The target was a bacterial GIY-YIG nuclease family protein.

Target sequence: MDSARKKELKNAYKSKPVTGGICCIRCSGNQRLLIKATEDIESLRNRFNFAMVTKTCPDPSMRDEWAKYGGESFSFEVLEEIRKGEDQTEKEFSDDINDLYTMWLEKCQQCDLR

Starting antibody Fv, with each chain numbered sequentially: VH: QVQLQESGPGLVAPSQSLSITCTVSGFLGPGYQVNWVRQPPGKGLEWLGMIYDKGSTAYNSALKSRLSISKDNSKSQVFLKMNSLHTDDTARYYCARSRLLVMHYWGQGTTLTVSS VL: DIVLTQSPASLSASVGETVTITCRASGNISSFLAWYQQKQGKSPQLLVYSASKLADGVPSRFSGSGSGTQYSLKINSLQPEDFGSYYCQHDFSLPLTFGGGTKLEIK

The two are predicted to dock like this:
Amino acid sequence: MDSARKKELKNAYKSKPVTGGICCIRCSGNQRLLIKATEDIESLRNRFNFAMVTKTCPDPSMRDEWAKYGGESFSFEVLEEIRKGEDQTEKEFSDDINDLYTMWLEKCQQCDLR
Amino acid sequence: QVQLQESGPGLVAPSQSLSITCTVSGFLGPGYQVNWVRQPPGKGLEWLGMIYDKGSTAYNSALKSRLSISKDNSKSQVFLKMNSLHTDDTARYYCARSRLLVMHYWGQGTTLTVSS
Amino acid sequence: DIVLTQSPASLSASVGETVTITCRASGNISSFLAWYQQKQGKSPQLLVYSASKLADGVPSRFSGSGSGTQYSLKINSLQPEDFGSYYCQHDFSLPLTFGGGTKLEIK
Repeated sequence: MDSARKKELKNAYKSKPVTGGICCIRCSGNQRLLIKATEDIESLRNRFNFAMVTKTCPDPSMRDEWAKYGGESFSFEVLEEIRKGEDQTEKEFSDDINDLYTMWLEKCQQCDLR
Repeated sequence: QVQLQESGPGLVAPSQSLSITCTVSGFLGPGYQVNWVRQPPGKGLEWLGMIYDKGSTAYNSALKSRLSISKDNSKSQVFLKMNSLHTDDTARYYCARSRLLVMHYWGQGTTLTVSS
Repeated sequence: DIVLTQSPASLSASVGETVTITCRASGNISSFLAWYQQKQGKSPQLLVYSASKLADGVPSRFSGSGSGTQYSLKINSLQPEDFGSYYCQHDFSLPLTFGGGTKLEIK
């Protein structure tokens, strides 16, 4: 592997964006949105998908919806995907996500979606 | 109205880079985002991206390879940088402060013309 | 991406008339919709957020309604200062998108 190709592969790996943000689990039976904050959207999506494959309720707070409407009524949606900035610390990124979570809870109250 | 003011170069040649500055008077803090929105002459509004309180960003996916949004809290400034300009990038560029992703305050806008 | 389709694209009306502008979303946006007014040569200004809530200082002759994928802005008893362009914008998910606009002209 020549030096230029090694540098390109190394730079691609180092430049991979960290993507977190706000997701929700939606129940189509009553249109409930359960808001979830994460620093790793793909990890959260994989946990939801695993719950669907194993036919288990994806979150304890939605146990009643699971029993009433069944697993086919549940979906995972990404609402906001945000990137960690180049000069941003891990704490600053986490703080933005926590602030965003609080804002989403307020948004849902304003629209009476809880 | 005087809380956000855009400043930029006005006229830029194709293939060059753009830098527009949004100066924000008043507080930027938790719960607020600064957005960039553009409007080509006689056309509608297009969201470009935004920056959060602590530096996280989000971009319009169609443009994100050419866009960078950053800020300098010590100067209360937010920056839009766009590379590889085309004549299609001719527009009025606005910064807007949002809460809960609703844009309550807009700057007056600055016009960018991309022309030889 | 959620596409917002506004109708009509343009509308002529007289002072004193009541008009309704509609905005259809390509997916359920759960009432996360805002309306902006843009007068000729000016910046957009927020009128309505959360589908039906009036922004501070907006006259009560403006009202928003809708849910799911269908939303409307109603302007009762048009005044001369109401002529201009109107845009809907959703804030359900990123990217934020705007409708194509409705130009309201004096008849």

All structures and effects on binding were computed rather than measured, and may be mistaken.

## Design 1: light Tyr49

The binder with light p.Tyr49Ala was predicted to bind comparably to the starting design, which remained the running best. This framework tyrosine had only grazed target Gln110, and alanine made no lasting contact, so the ring probably contributed little.

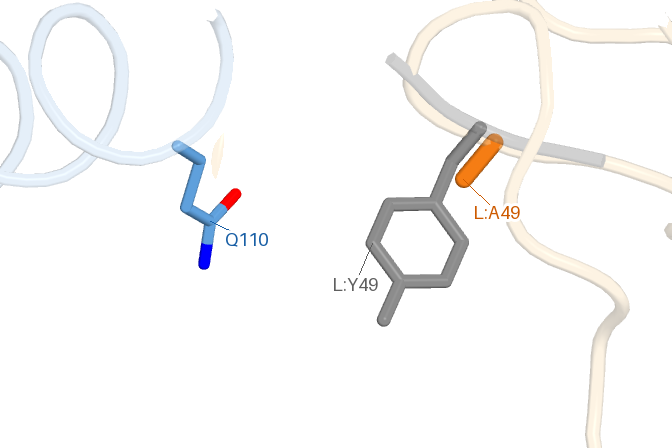
Light p.Tyr49Ala beside target Gln110, with the old side chain in gray, the new one in orange and the target residue in blue. Here and below, any dashes link polar atoms that lie close in one sampled model; the description keeps to bonds found in a majority of the models.

## Design 2: heavy Gly55

The next mutation was heavy p.Gly55Arg, and predicted binding was essentially unchanged. In CDR-H2, the glycine backbone had hydrogen-bonded to target Asp96. Arginine instead bonded to the backbone of target Asp87 and formed a salt bridge with target Glu92, while heavy Lys54 lost its packing against target Asp95. Gains and losses may have cancelled, and glycine was kept.

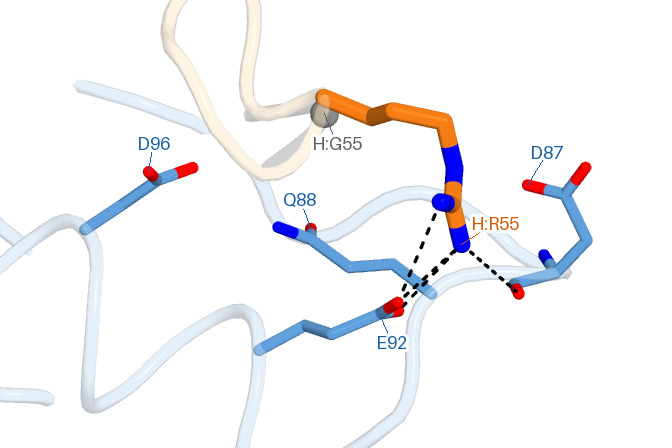
Heavy p.Gly55Arg with target Asp87, Gln88, Glu92 and Asp96.

## Design 3: light Tyr49 and Ser93

With light p.Tyr49Arg + p.Ser93Pro, recognition of the target was expected to deteriorate. Arginine, like tyrosine, only brushed target Gln110. In CDR-L3, proline gave up most of serine's contact with target Leu79, and neighbouring light Leu94 lost its backbone hydrogen bond to that residue. Heavy Leu101 also left target Glu80, although light Phe92 gained target Trp104. Proline may have distorted the loop, but neither mutation was tested alone, and both were dropped.

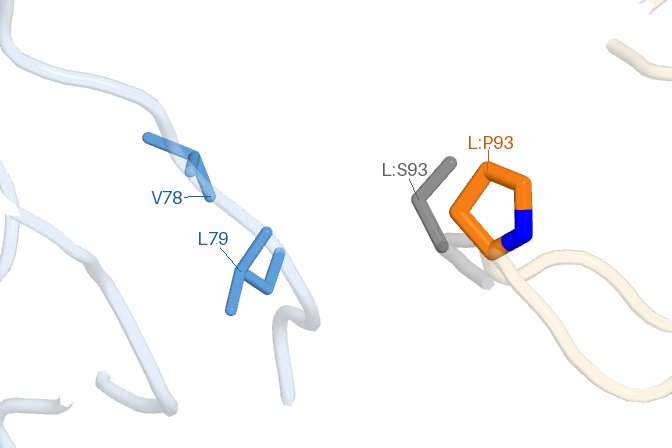
Light p.Ser93Pro with target Val78 and Leu79.

## Design 4: light Leu94

The binder with light p.Leu94Tyr was predicted to be far weaker than the running best. Tyrosine preserved leucine's backbone hydrogen bond to target Leu79 and its packing against target Glu80, and additionally reached target Glu81. These contacts did not explain the loss.

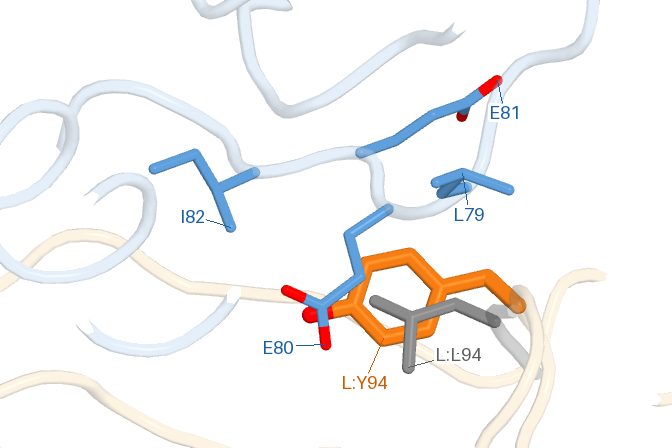
Light p.Leu94Tyr with target Leu79, Glu80, Glu81 and Ile82.

## Design 5: heavy Gly31

CDR-H1 received heavy p.Gly31Asn, and the computed outcome for binding was an improvement. Glycine had scarcely reached Met103 on a target helix, whereas asparagine rested against it. Heavy Tyr52 also gained packing against target Glu80. The added side chain plausibly filled a gap, and this design became the running best.

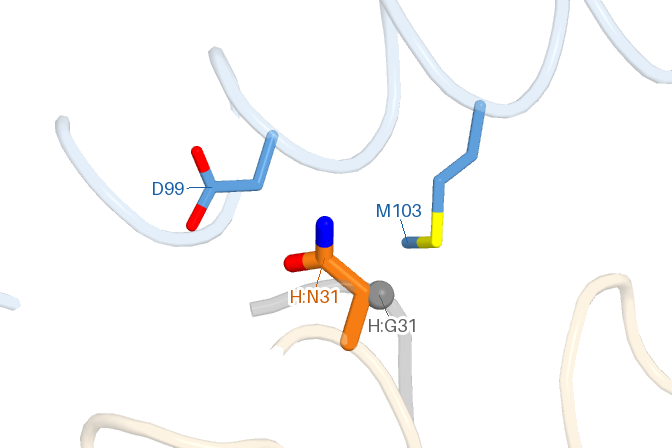
Heavy p.Gly31Asn with target Asp99 and Met103.

## Design 6: heavy Lys54

With heavy p.Lys54Arg, recognition was predicted to continue largely unaltered. Both residues lay against target Glu92, Asp95 and Asp96 and formed a salt bridge with target Asp99. Arginine added a bridge to target Asp96, but either positive side chain seemed adequate for this acidic patch, and lysine stayed.

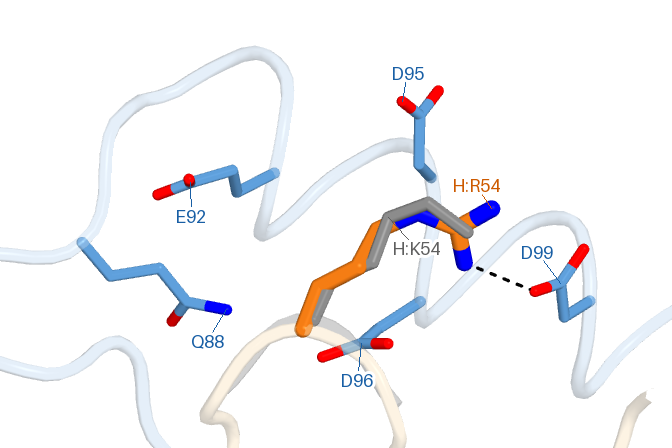
Heavy p.Lys54Arg with target Gln88, Glu92, Asp95, Asp96 and Asp99.

## Design 7: heavy Tyr52

The binder with heavy p.Tyr52Val was modelled as weaker than the running best. The CDR-H2 tyrosine had hydrogen-bonded to target Glu80 and packed against target Glu80, Ile82 and Leu100. Valine met only target Asp96, probably lacking the reach and polar tip this site favoured. New contacts of heavy Ser56 with target Phe93 and heavy Leu101 with target Met103 did not compensate.

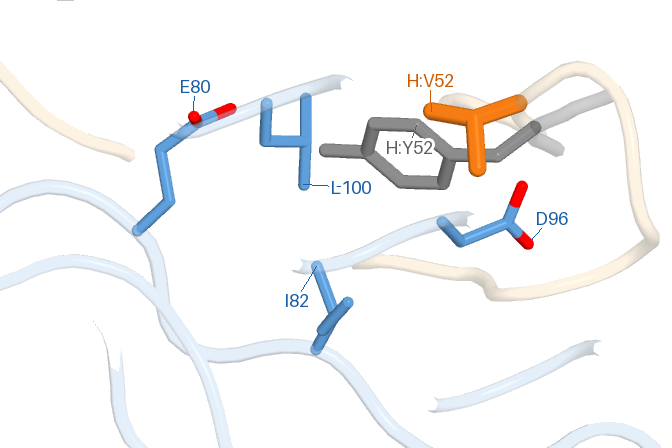
Heavy p.Tyr52Val with target Glu80, Ile82, Asp96 and Leu100.

## Design 8: heavy Arg99 and light Asp91

Two mutations were made together, heavy p.Arg99Glu + light p.Asp91Thr, and predicted binding declined. Heavy Arg99 had formed a salt bridge with target Glu106, whereas glutamate found no stable partner. Light Thr91 hydrogen-bonded to target Lys107 but could not replace aspartate's salt bridge to it. Packing against target Glu80 and Glu106 also diminished. The lost charge pairs were a likely cause, although their shares could not be separated.

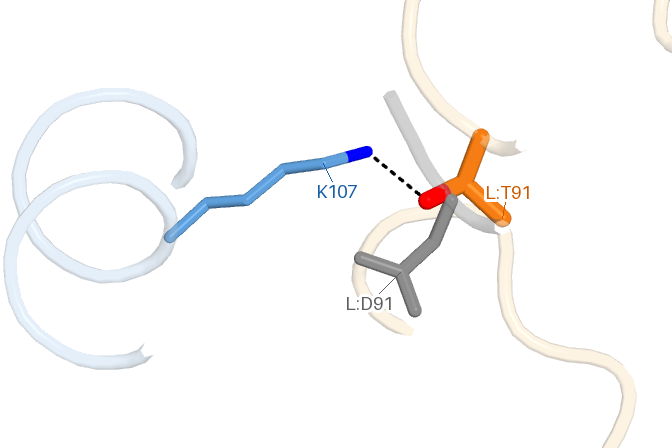
Light p.Asp91Thr with target Lys107.

## Design 9: heavy Ala58

With heavy p.Ala58Ile, recognition was expected to deteriorate sharply. Alanine had lightly touched target Glu81, and the mutant could not be placed reliably on the target. A bulky, branched residue may not have fitted here, but no dependable contacts were available to show this.

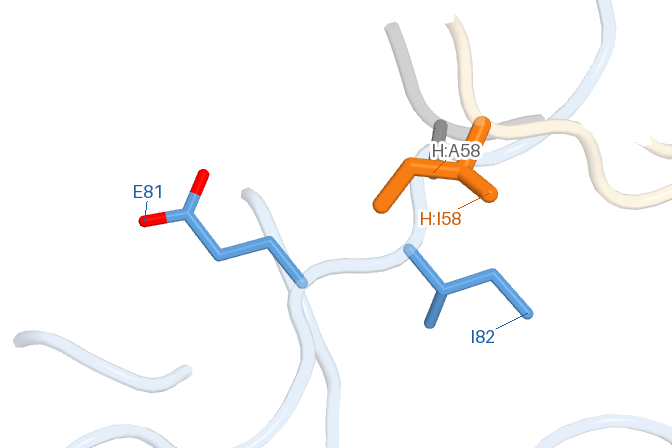
Heavy p.Ala58Ile with target Glu81 and Ile82.

## Design 10: light Ser31

The binder with light p.Ser31Trp was comparable to the running best in predicted binding. Both CDR-L1 residues lay against target Cys111. Light Phe92 gained contact with target Arg26, while light Phe32 lost target Leu113. The large ring apparently offered no net benefit and was not retained.

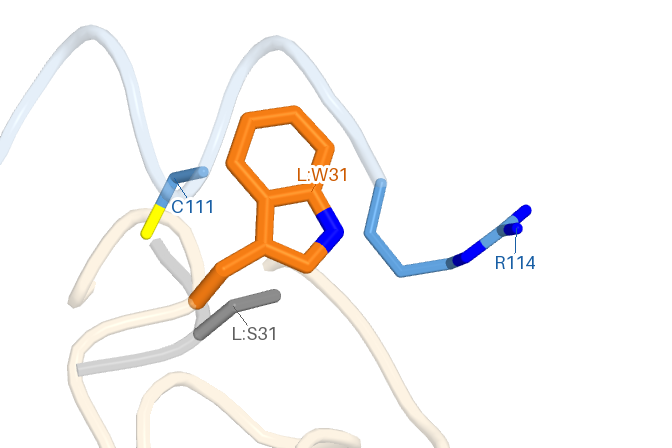
Light p.Ser31Trp with target Cys111 and Arg114.

## Design 11: heavy Lys54 and Leu100

The binder was given heavy p.Lys54Arg + p.Leu100Ser, with no appreciable change in computed binding. Arginine again bridged target Asp96 and Asp99, and also bonded to the backbone of target Asp95. In CDR-H3, serine lost leucine's packing against target Met103, Glu106 and Lys107 but preserved the backbone hydrogen bond to that lysine. Because the arginine alone had been neutral, the leucine side chain appeared dispensable. Neither mutation was carried forward.

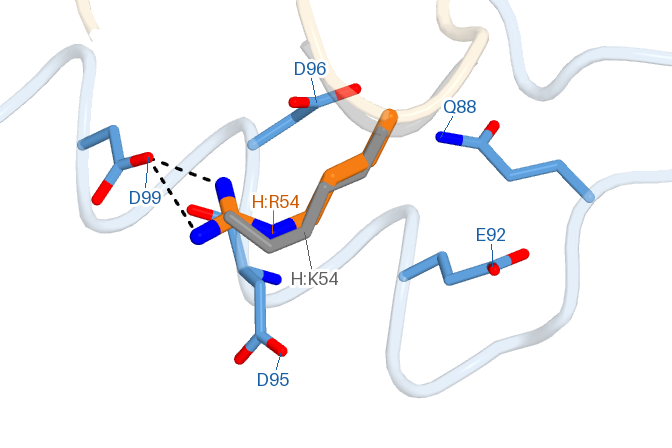
Heavy p.Lys54Arg with target Gln88, Glu92, Asp95, Asp96 and Asp99.

## Design 12: heavy Tyr59

With heavy p.Tyr59Phe, recognition was predicted to remain much the same. Either ring merely skimmed target Arg83, suggesting that the hydroxyl mattered little, and tyrosine was kept.

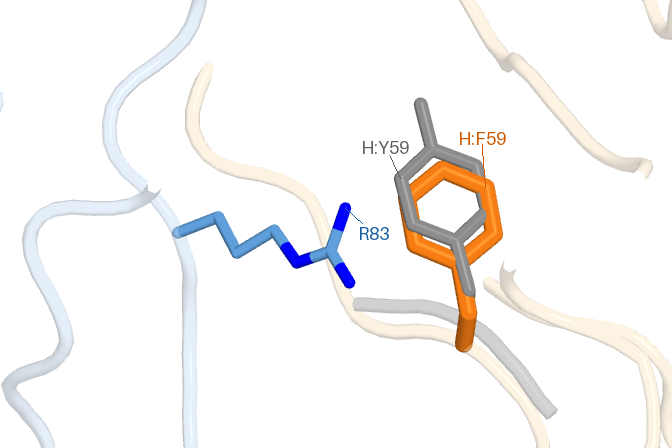
Heavy p.Tyr59Phe with target Arg83.

## Design 13: heavy Leu101

The binder with heavy p.Leu101Arg was predicted to be much weaker than the running best. Arginine kept leucine's packing against target Glu80, formed a salt bridge with it and reached target Trp104. However, it also brought positive charge close to target Lys107. Repulsion and the cost of burying a charge may have outweighed the new bridge.

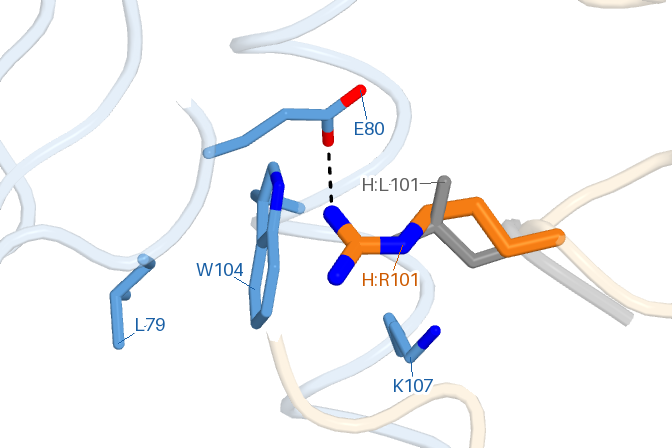
Heavy p.Leu101Arg with target Leu79, Glu80, Trp104 and Lys107.

## Design 14: heavy Gly55

The mutation heavy p.Gly55Thr was introduced, and the modelled outcome for binding was a steep decline. In the running best, glycine grazed target Gly85, Gln88 and Asp96. Threonine held no steady contact, and the binder sat differently on the target. Since arginine had been tolerated earlier, branching close to the backbone was a likelier cause than size alone.

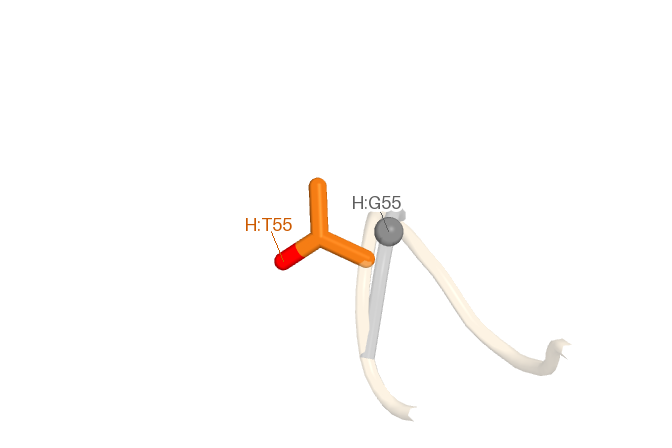
Heavy p.Gly55Thr, with the old binder superimposed on the new pose and no target residue near enough to draw.

## Design 15: heavy Tyr52 and light Ser50

With heavy p.Tyr52Arg + light p.Ser50Phe, recognition was expected to improve. Arginine replaced tyrosine's hydrogen bond to target Glu80 with a salt bridge, bonded to the backbone of target Glu81 and still lay against target Leu100. In CDR-L2, phenylalanine packed against target Gln110, which serine had hardly reached.

The binder shifted, bringing heavy Arg97 and Arg99 to target Leu113. Heavy Lys54 moved from target Gln88 and Glu92 to pack against target Asp99, and heavy Asn31 lost its packing against target Met103. Both charge pairing and aromatic packing may have helped, but neither mutation was isolated. The pair entered the running best.

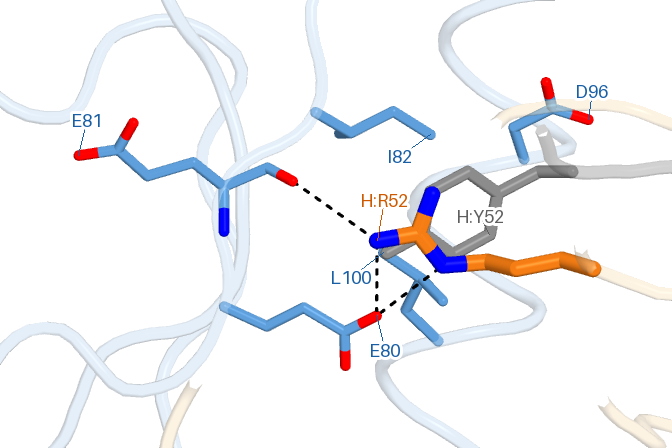
Heavy p.Tyr52Arg with target Glu80, Glu81, Ile82, Asp96 and Leu100.

## Design 16: heavy Ser56

The binder with heavy p.Ser56Arg was predicted to be stronger than the running best and replaced it. Serine had packed only against target Ile82. Arginine also covered target Asp96 and Leu100 and formed a salt bridge with the aspartate, so its long stem and charged tip seemed suited to this mixed hydrophobic and acidic surface. The binder shifted again: light Phe32 and Phe50 took over target Leu113 from heavy Arg97 and Arg99, and light Phe50 replaced heavy Leu100 against target Cys111.

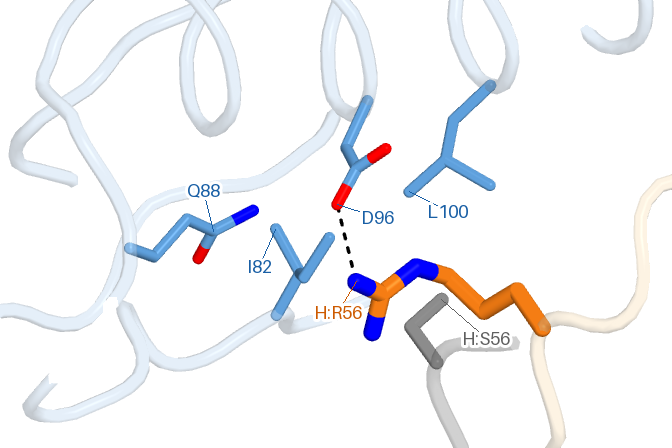
Heavy p.Ser56Arg with target Ile82, Gln88, Asp96 and Leu100.

## Design 17: light Leu94

CDR-L3 received light p.Leu94Asp, and predicted binding declined greatly. The backbone hydrogen bond to target Leu79 survived, but leucine's packing against target Glu80 gave way to two neighbouring negative charges, which probably repelled each other. Heavy Leu101 lost target Trp104 and light Phe50 lost target Leu113. Gains elsewhere, including a hydrogen bond from light Asn28 to target Arg26, did not compensate. Together with the tyrosine result, this suggested a preference for a medium-sized aliphatic residue.

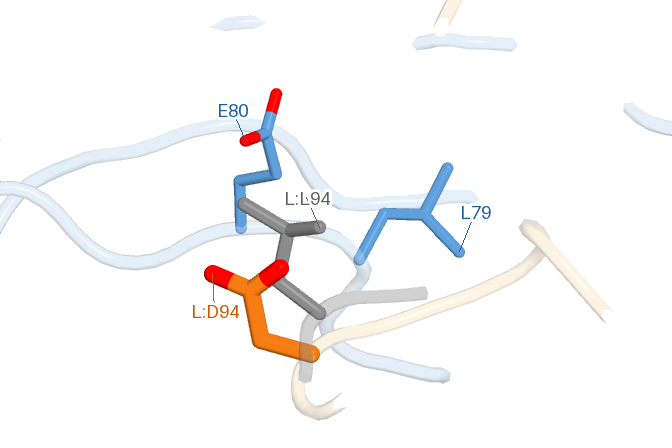
Light p.Leu94Asp with target Leu79 and Glu80.

## The resulting binder

Design 16 was the best overall, carrying heavy p.Gly31Asn + p.Tyr52Arg + p.Ser56Arg and light p.Ser50Phe. It was predicted to bind far better than the starting design, and its interface was modelled with confidence.

Final sequence: VH: QVQLQESGPGLVAPSQSLSITCTVSGFLGPNYQVNWVRQPPGKGLEWLGMIRDKGRTAYNSALKSRLSISKDNSKSQVFLKMNSLHTDDTARYYCARSRLLVMHYWGQGTTLTVSS VL: DIVLTQSPASLSASVGETVTITCRASGNISSFLAWYQQKQGKSPQLLVYFASKLADGVPSRFSGSGSGTQYSLKINSLQPEDFGSYYCQHDFSLPLTFGGGTKLEIK

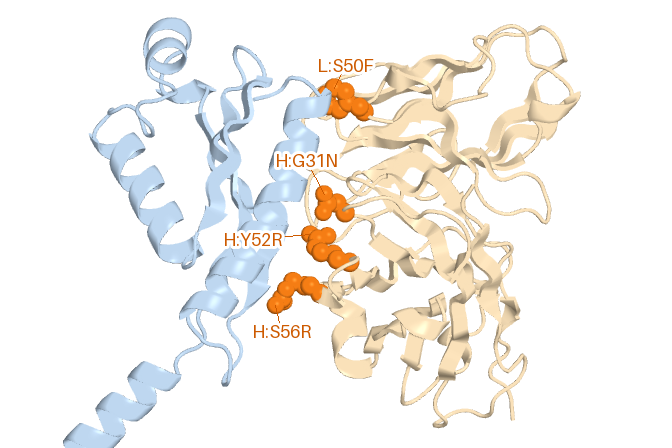
The whole final complex, with the target in pale blue, the binder in pale orange and side chains differing from the start as orange spheres.

The predictions favoured long, positive side chains at heavy 52, 54 and 56, paired respectively with target Glu80, Asp99 and Asp96, with both arginines also resting against target Leu100. Further along the target's helical surface, they favoured keeping heavy Arg99 opposite target Glu106 and light Asp91 opposite target Lys107. Nonpolar residues complemented these charges: heavy Leu101 met target Met103 and Trp104, light Phe32 and Phe50 covered target Cys111 and Leu113, and light Leu94 lay along the target strand at Leu79 and Glu80. Asparagine was preferred to glycine at heavy 31, although its packing did not persist.

The predictions disfavoured isoleucine at heavy 58, threonine at heavy 55, valine at heavy 52, tyrosine at light 94 and possibly proline at light 93. Charge was favoured where it met an opposite charge without a like one nearby, a condition that neither arginine at heavy 101 nor aspartate at light 94 satisfied.